The starting design is a 126-residue nanobody (VHH) directed at a SLAP domain-containing protein from Alkalibacillus. Every structure and binding effect here is a model prediction, not an experimental finding.

Target sequence, possibly one domain of the protein: MQKLVYERNWENNLAEKDRNYIEEIFDNLSFDHSRKVDFTYLWQAINHRDDLLVTAIVHNLSGEDVLFNETVVEYVGVAKNQFSLPVTLNAHTSMPWTFIFPSYKSAEKVSELVAPELE

Starting binder: QVQLVESGGGLVQAGGSLRLSCAASGRTSSIRAVGWFRQAQGKEREFVATIELDDGDTYYTNSVKGRFTISRDDATNTVYLQMNSLKPEDTAIYYCAAEAGDRVFLYFFPDFWSYWGQGTQVTVSS

Here is the predicted structure of the unmutated complex.
């Protein structure tokens, strides 16, 4: 069974309203198990430094642990960057995360992320 | 275009109390949230507490829940952090932060905050 976990900083600090929203989204998901890693978009923002922040639930749908280490993640058609996550995403585990893409004054909402290297 | 000035830091014995103040000036009417962060020597800046100014909702990191209280005085554009039952691990530079634009989704990420004060030192001796 797919389970939702939180990285420690998220676990210690996530506001109850945001936790409830994420858990409601997660509880109603259907997974495409033909994919190893998938994403569920939650929201985006542009910060004061013109960074695009895209927050999504990252899903490891596979039976093996997955590590993001300088791993390309693309906000499809909008931006891409490499990311190293501080934890290994265990088999059949989902975790929310924010991906930061620099140098955007505005960005289209496309609501789709991919990690091509992890397919 | 918001300026934040912290005050109230100092030296206190374990078990003691301090109240920090964050006075805001400039275009303060657009401020949506005020938060406190802290940075201990050799560590990353970490979230402490925030207050949403529209509805008064407050959020705290787990290690300070029940000991710290964030509050505001609208008459003076000042936000307070009441710190009780202080422990040596609370020793840090405390920074006030404010957000005056787009919504603040994840209060614990410094990247979501537009304005910062210079910090005030809090030292808790055993």
């Amino acid at each position: 069974m797919q389970k939702l976990v939180y990285e420690r900083n998220w676990e210690n600090n996530l506001a109850e309203k945001d936790r409830n929203y994420i858990e409601e989204i997660f509880d109603n998901l259907s997974f495409d198990h033909s994919r190893k890693v998938d994403f569920t978009y939650l929201w985006q923002a542009i910060n004061h430094r013109d960074d695009l922040l895209v927050t999504a639930i990252v899903h490891n749908l596979s039976g093996e642990d997955v590590l993001f280490n300088e791993t390309v993640v693309e906000y499809v058609g909008v931006a891409k960057n490499q990311f190293s996550l501080p934890v290994t995403l265990n088999a059949h585990t989902s975790m929310p995360w924010t991906f930061i893409f620099p140098s955007y004054k505005s960005a289209e909402k496309v609501s789709e992320l991919v990690a091509p290297e992890l397919e | 275009q918001v300026q934040l000035v912290e005050s109230g830091g100092g030296l206190v014995q374990a078990g003691g109390s301090l109240r920090l103040s964050c006075a805001a000036s400039g275009r303060t009417s657009s401020i949506r949230a005020v938060g406190w962060f802290r940075q201990a020597q050799g560590k990353e800046r970490e979230f402490v507490a925030t207050i949403e100014l529209d509805d008064g909702d407050t959020y705290y990191t787990n290690s300070v829940k029940g000991r710290f209280t964030i509050s505001r005085d609208d008459a003076t554009n000042t936000v307070y952090l009441q710190m009780n039952s202080l422990k040596p691990e609370d020793t840090a530079i405390y920074y006030c932060a404010a957000e005056a634009g787009d919504r603040v989704f994840l209060y614990f990420f410094p990247d979501f905050w537009s304005y910062w004060g210079q910090g005030t030192q809090v030292t808790v001796s055993s």

Numbering runs sequentially along each chain, not by an antibody scheme. The binder's framework residues F47, T61 and N62 meet the target's helical N12 and N13, while in CDR2, Y59 rests on the target's A15 and K17, and E52 forms a salt bridge with that lysine. CDR3 lays F105, L106, F108, F109 and F112 across a surface that includes the target's W10, L14, W43, L53 and T98, then reaches its H48–R49 loop. Each candidate is compared with the parent sequence, the best design up to that point.

Q: How would you describe the impact of F109P, in CDR3, on binding?

A: Negative, the prediction says, so the parent stays. F109 rests against the target's strand residue T98, whereas the proline candidate cannot be placed with confidence. Proline may distort the loop by restricting its backbone, but the uncertain structure leaves that a guess.

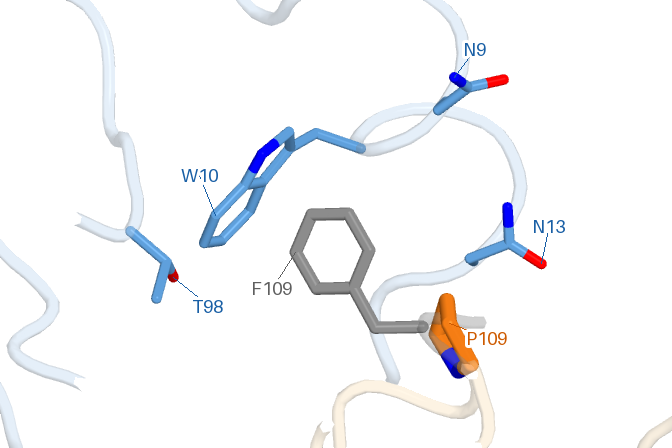
F109P near the target's N9, W10, N13 and T98, with the old side chain gray, the new one orange and target residues blue. In every panel, a dashed line is a polar contact in that particular model; the discussion ignores those that don't recur across predictions.

Q: I'm deciding whether to order the candidate with F109M and S114D, both in CDR3. Does it bind better or worse than the parent sequence?

A: Better, as modelled, and both swaps carry forward. M109 keeps the contact with the target's T98. D114 lies against the target's H48 as serine did, adding a hydrogen bond to its backbone. The binder's R103 also gains contact with the target's A45 and a bond to the I46 backbone. The new bonds plausibly help, though neither swap is tested alone.

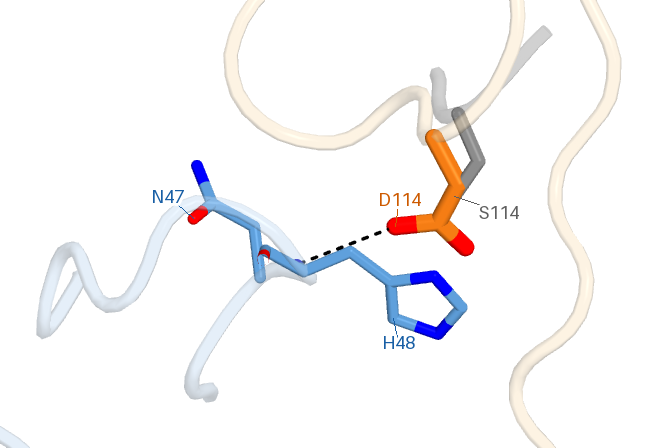
S114D beside the target's N47 and H48.

Q: State how P110D, in CDR3, alters the interaction with the target.

A: The predicted interaction is essentially unaltered, and P110 stays. Both residues only graze the target's R49, so the added negative charge finds no salt bridge. The binder's R103 loses its bond to the target's I46 at no evident cost.

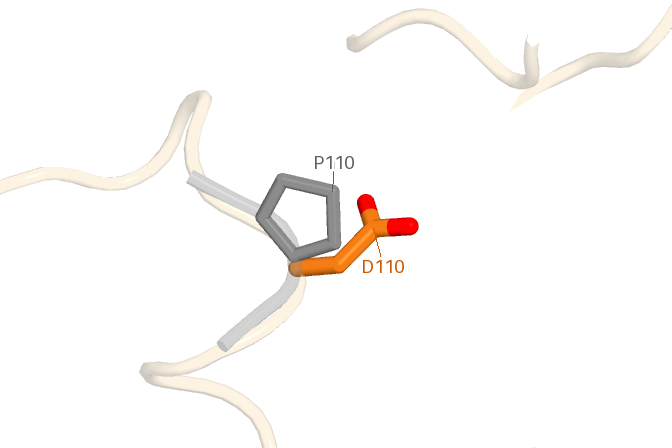
P110D, with no target residue close enough to draw.

Q: Is D111E, in CDR3, deleterious to binding?

A: No, it is predicted to be advantageous, and it joins the parent. Both residues bond through their backbone to the target's N47 and R49 and touch I100. Aspartate, however, sits near the target's like-charged D51. The longer glutamate avoids this, probably easing repulsion, and the gain comes despite the binder's R103 losing its bond to I46.

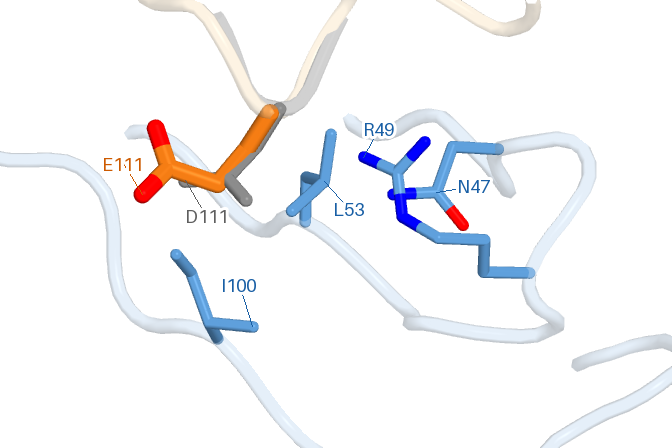
D111E among the target's N47, R49, L53 and I100.

Q: What impact does D114Y, in CDR3, have on binding?

A: Most likely negative, by the model, so D114 remains. Tyrosine still leans on the target's H48 but gives up the hydrogen bond to its backbone, and the binder's W113 loses its backbone bond to the target's R49. This loop seems to reward a compact hydrogen-bonding group over a large ring.

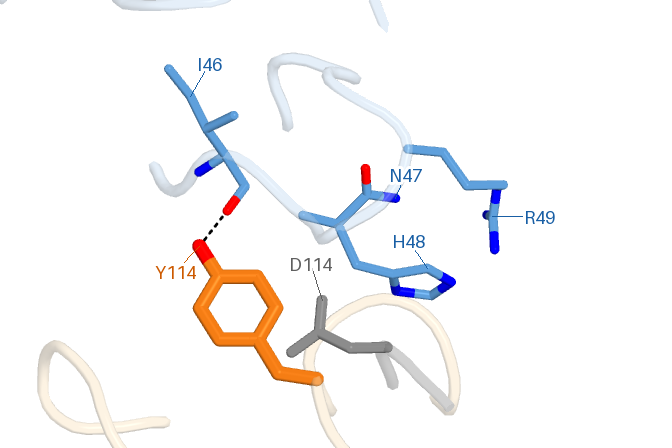
D114Y beside the target's I46, N47, H48 and R49.

Q: Would a candidate with the CDR3 swaps E99K and R103D bind better or worse than the parent?

A: Better; predicted binding improves, and both are kept. Position 99 has no lasting target contact either way. R103 sits near the target's K17, positive against positive, whereas D103 settles against the target's A45, which the binder's F112 now reaches too. Relief of repulsion is a reasonable explanation, but a contribution from K99 cannot be excluded.

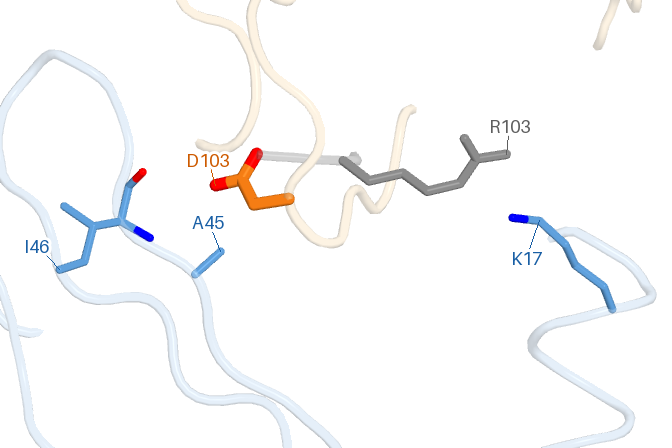
R103D with the target's K17, A45 and I46.

Q: State how V104Y, in CDR3, changes the interaction.

A: It leaves computed binding about the same, so V104 stays. Tyrosine retains valine's contact with the target's W43 and adds contact and a hydrogen bond with D18, while the binder's D103 bonds to the target's I46 backbone. Extra contacts need not pay, perhaps because polar groups must shed water to make them.

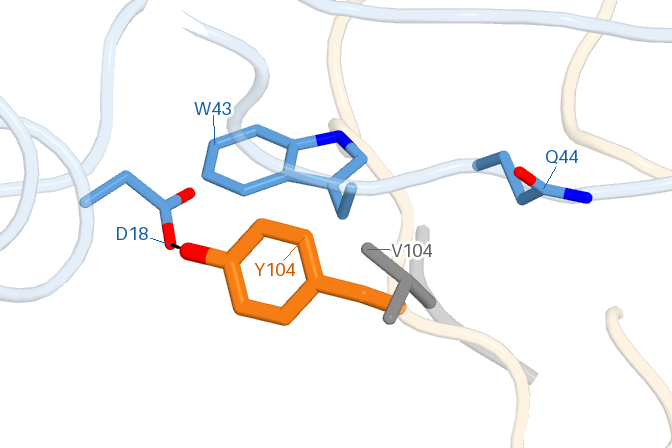
V104Y near the target's D18, W43 and Q44.

Q: Is D103E, in CDR3, deleterious?

A: No, it is predicted to be neutral, and the parent is retained. Glutamate keeps the contact with the target's A45 and adds a hydrogen bond to the I46 backbone. Either acidic side chain appears to fit.

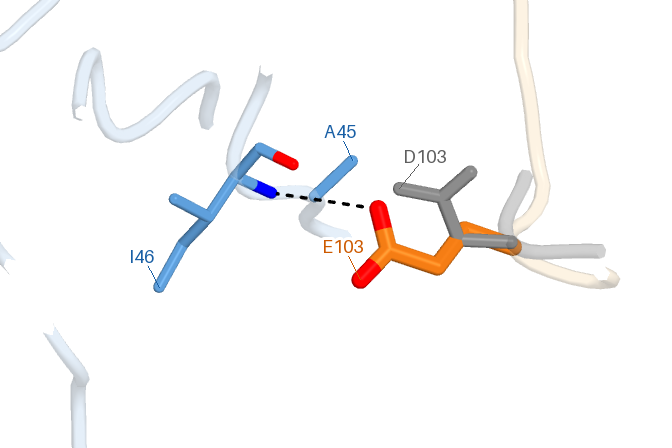
D103E against the target's A45 and I46.

Q: How would you describe the combined impact of D54S and D57S in CDR2 with V104D and W113Y in CDR3?

A: Positive, in the prediction, and all four carry forward. Positions 54 and 57 stay clear of the target. D104 still touches the target's W43, Y113 preserves the backbone bond to its R49, and the binder's D103 gains a bond to the I46 backbone. These modest changes do not reveal which swap matters.

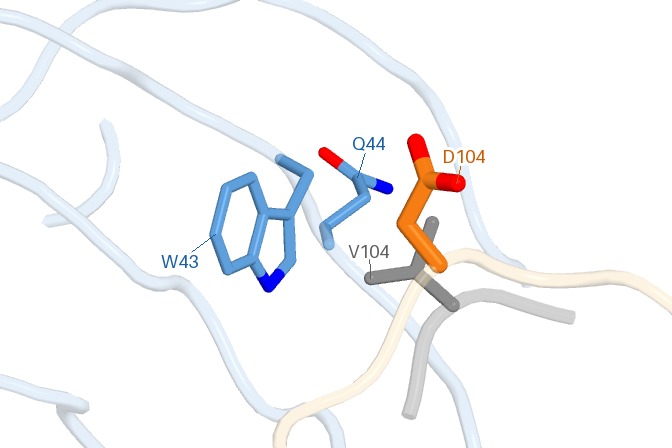
V104D beside the target's W43 and Q44.

Q: I'm considering a candidate with D103G and Y113S, both in CDR3. Does it bind better or worse than the parent?

A: Far worse, as modelled, and it is dropped. Glycine gives up the target's A45 and the bond to I46, merely brushing Q44, and the binder's Y107 leaves the target's A15. S113 keeps the backbone bond to the target's R49. Losing the acid, losing a ring that may brace CDR3, or both could be responsible.

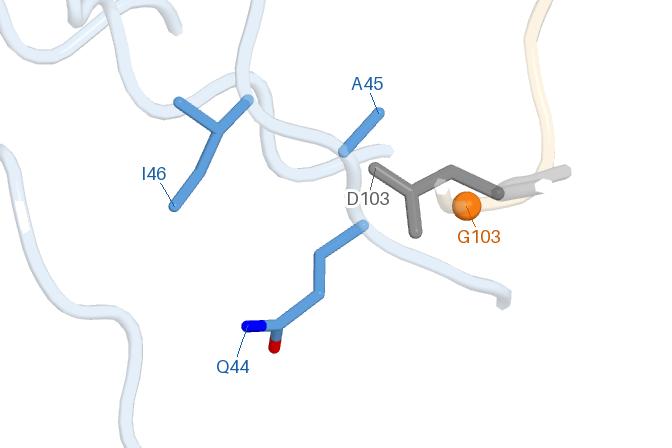
D103G near the target's Q44, A45 and I46.

Q: State how F105Q, in CDR3, alters the interaction.

A: The predicted interaction is diminished, so F105 stays. Phenylalanine only skims the target's D18 and W43, yet with glutamine those touches vanish, the binder's D104 leaves W43, and its Y107 leaves the target's A15 and K17. The ring may hold its neighbours in position.

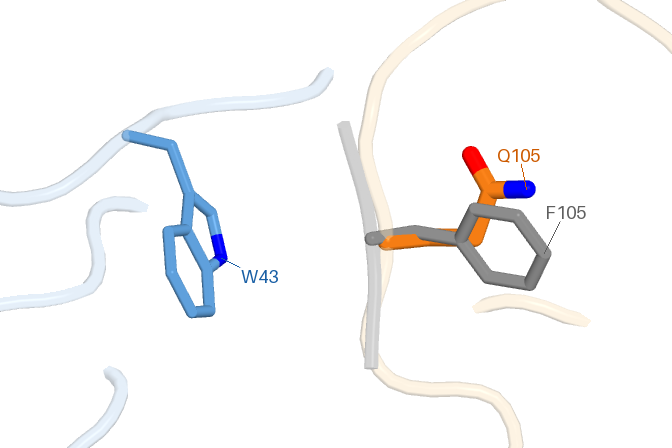
F105Q beside the target's W43.

Q: Are D103L and D104F, together in CDR3, deleterious to binding?

A: Yes, severely so in the model, and neither is kept. The aspartates engage the target's A45, I46 and W43, while their hydrophobic replacements make no stable contact. Farther along, the binder's F108 loses the target's N9, and F112 loses T98. The loop appears to shift, with blame not assignable to either swap.

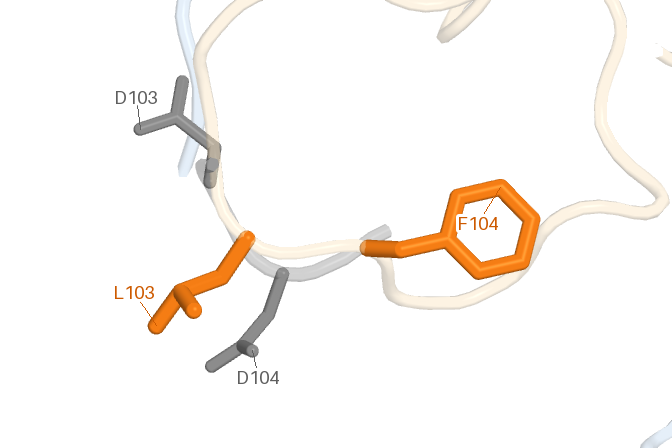
D103L and D104F, with the old binder laid onto the new pose and no target residue close enough to draw.

Q: What is the impact of Y59Q in CDR2 together with A100L, Y107D and F112S in CDR3?

A: Strongly negative, the prediction says, and the parent stands. Q59 keeps the target's A15 and bonds to the N13 backbone but loses K17. L100 lacks alanine's faint touch on the target's H48, D107 abandons A15 and K17, and S112 abandons A45, L53 and T98. The binder's D103 also loses its bond to I46. F105 gains the target's A45, I46 and N47, which apparently cannot offset the aromatic contacts lost.

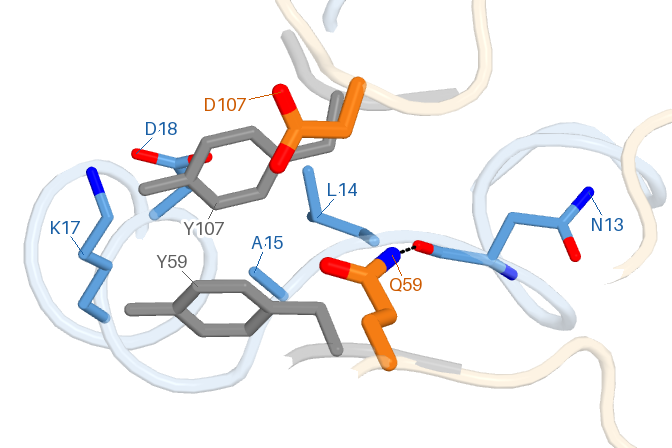
Y59Q and Y107D near the target's N13, L14, A15, K17 and D18.

Q: Would the A100T candidate, changed in CDR3, bind better or worse than the parent?

A: Better; modelled binding improves, and T100 is adopted. Alanine grazes the target's H48 and threonine makes no persistent contact, so the effect is probably indirect, through loop shape. The backbones of the binder's D104 and L106 now bond to the target's K17 and D18 respectively, and F105 settles onto W43. In exchange, D103 loses its bond to I46, D104 leaves W43 and Y107 leaves A15.

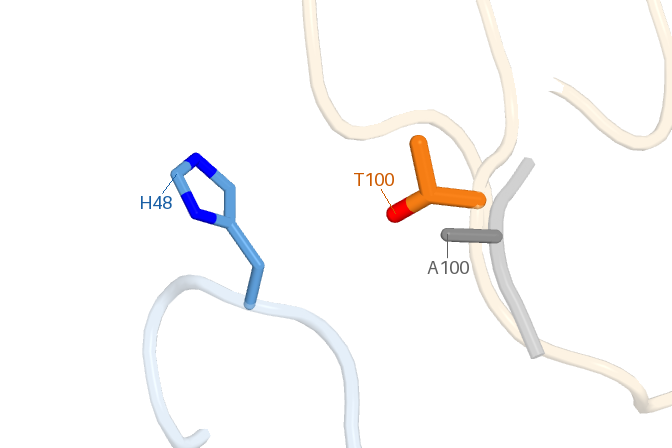
A100T near the target's H48.

Q: State how D103T with Y113S, both in CDR3, alters the interaction.

A: It is greatly diminished in the prediction, so the parent is unchanged. T103 only brushes the target's Q44 and A45, where aspartate sat against A45, and the binder's Y59 loses the target's K17. S113 again keeps its backbone bond to R49. Both candidates containing Y113S also remove D103, so the two effects cannot be separated.

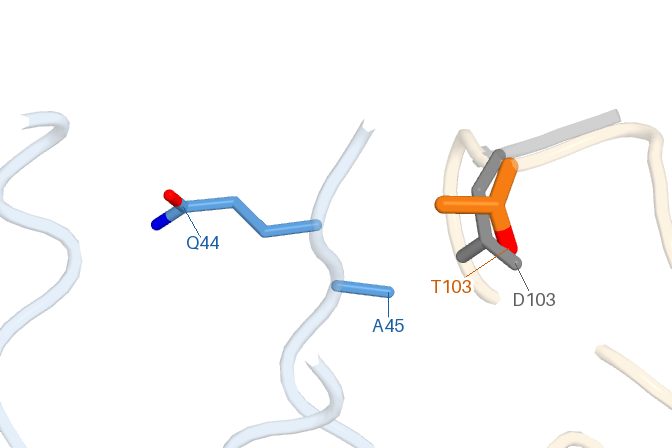
D103T beside the target's Q44 and A45.

Q: Is L106R, in CDR3, deleterious to binding?

A: Yes, it is predicted to be highly deleterious, and L106 stays. Leucine nestles against the target's W10, W43 and T55. Arginine keeps the tryptophans but loses T55 and the backbone bond to D18, and the binder's D104 loses its bond to K17. New bonds from the binder's Y59 and Y107 to the target's K17 and A15, and F112's contact with T98, do not compensate. A long, charged side chain probably suits this largely nonpolar site poorly.

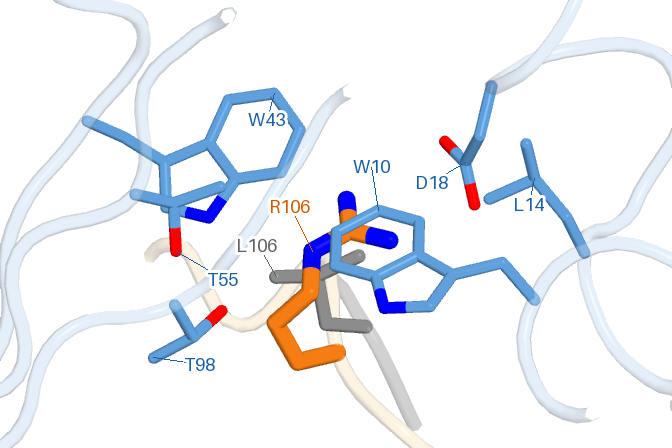
L106R among the target's W10, L14, D18, W43, T55 and T98.

The best design overall is the A100T candidate, which also carries D54S, D57S, E99K, R103D, V104D, F109M, D111E, W113Y and S114D. It is predicted to bind far better than the start, with a confidently modelled interface.

Final binder: QVQLVESGGGLVQAGGSLRLSCAASGRTSSIRAVGWFRQAQGKEREFVATIELSDGSTYYTNSVKGRFTISRDDATNTVYLQMNSLKPEDTAIYYCAAKTGDDDFLYFMPEFYDYWGQGTQVTVSS

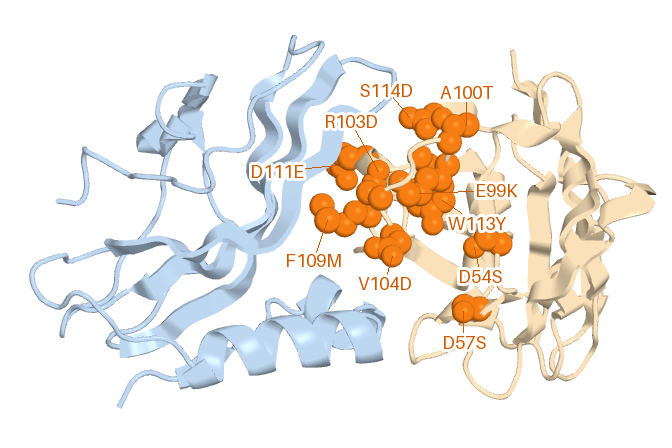
The final complex, with the target pale blue, the binder pale orange and side chains that differ from the start as orange spheres.

The predictions favor a nonpolar CDR3 core, with leucine at 106 against the target's W10, W43 and T55, phenylalanine at 105 beside W43, and methionine or phenylalanine at 109 on T98. The binder's F108 and F112 extend this core, and its Y59, F47, T61 and N62 hold the target's N12–K17 stretch, though none of these is tested alone.

Around the core, the predictions favor an acid at binder position 103, glutamate at 111 near the target's D51, aspartate at 114 for the H48 backbone, and threonine at 100, apparently for loop shape. They argue against proline at 109, arginine at 106, glutamine at 105 and tyrosine at 114. With less certainty, because the swaps come in groups, they also discourage a positive or uncharged residue at 103 and stripping the rings from 59, 107, 112 and 113.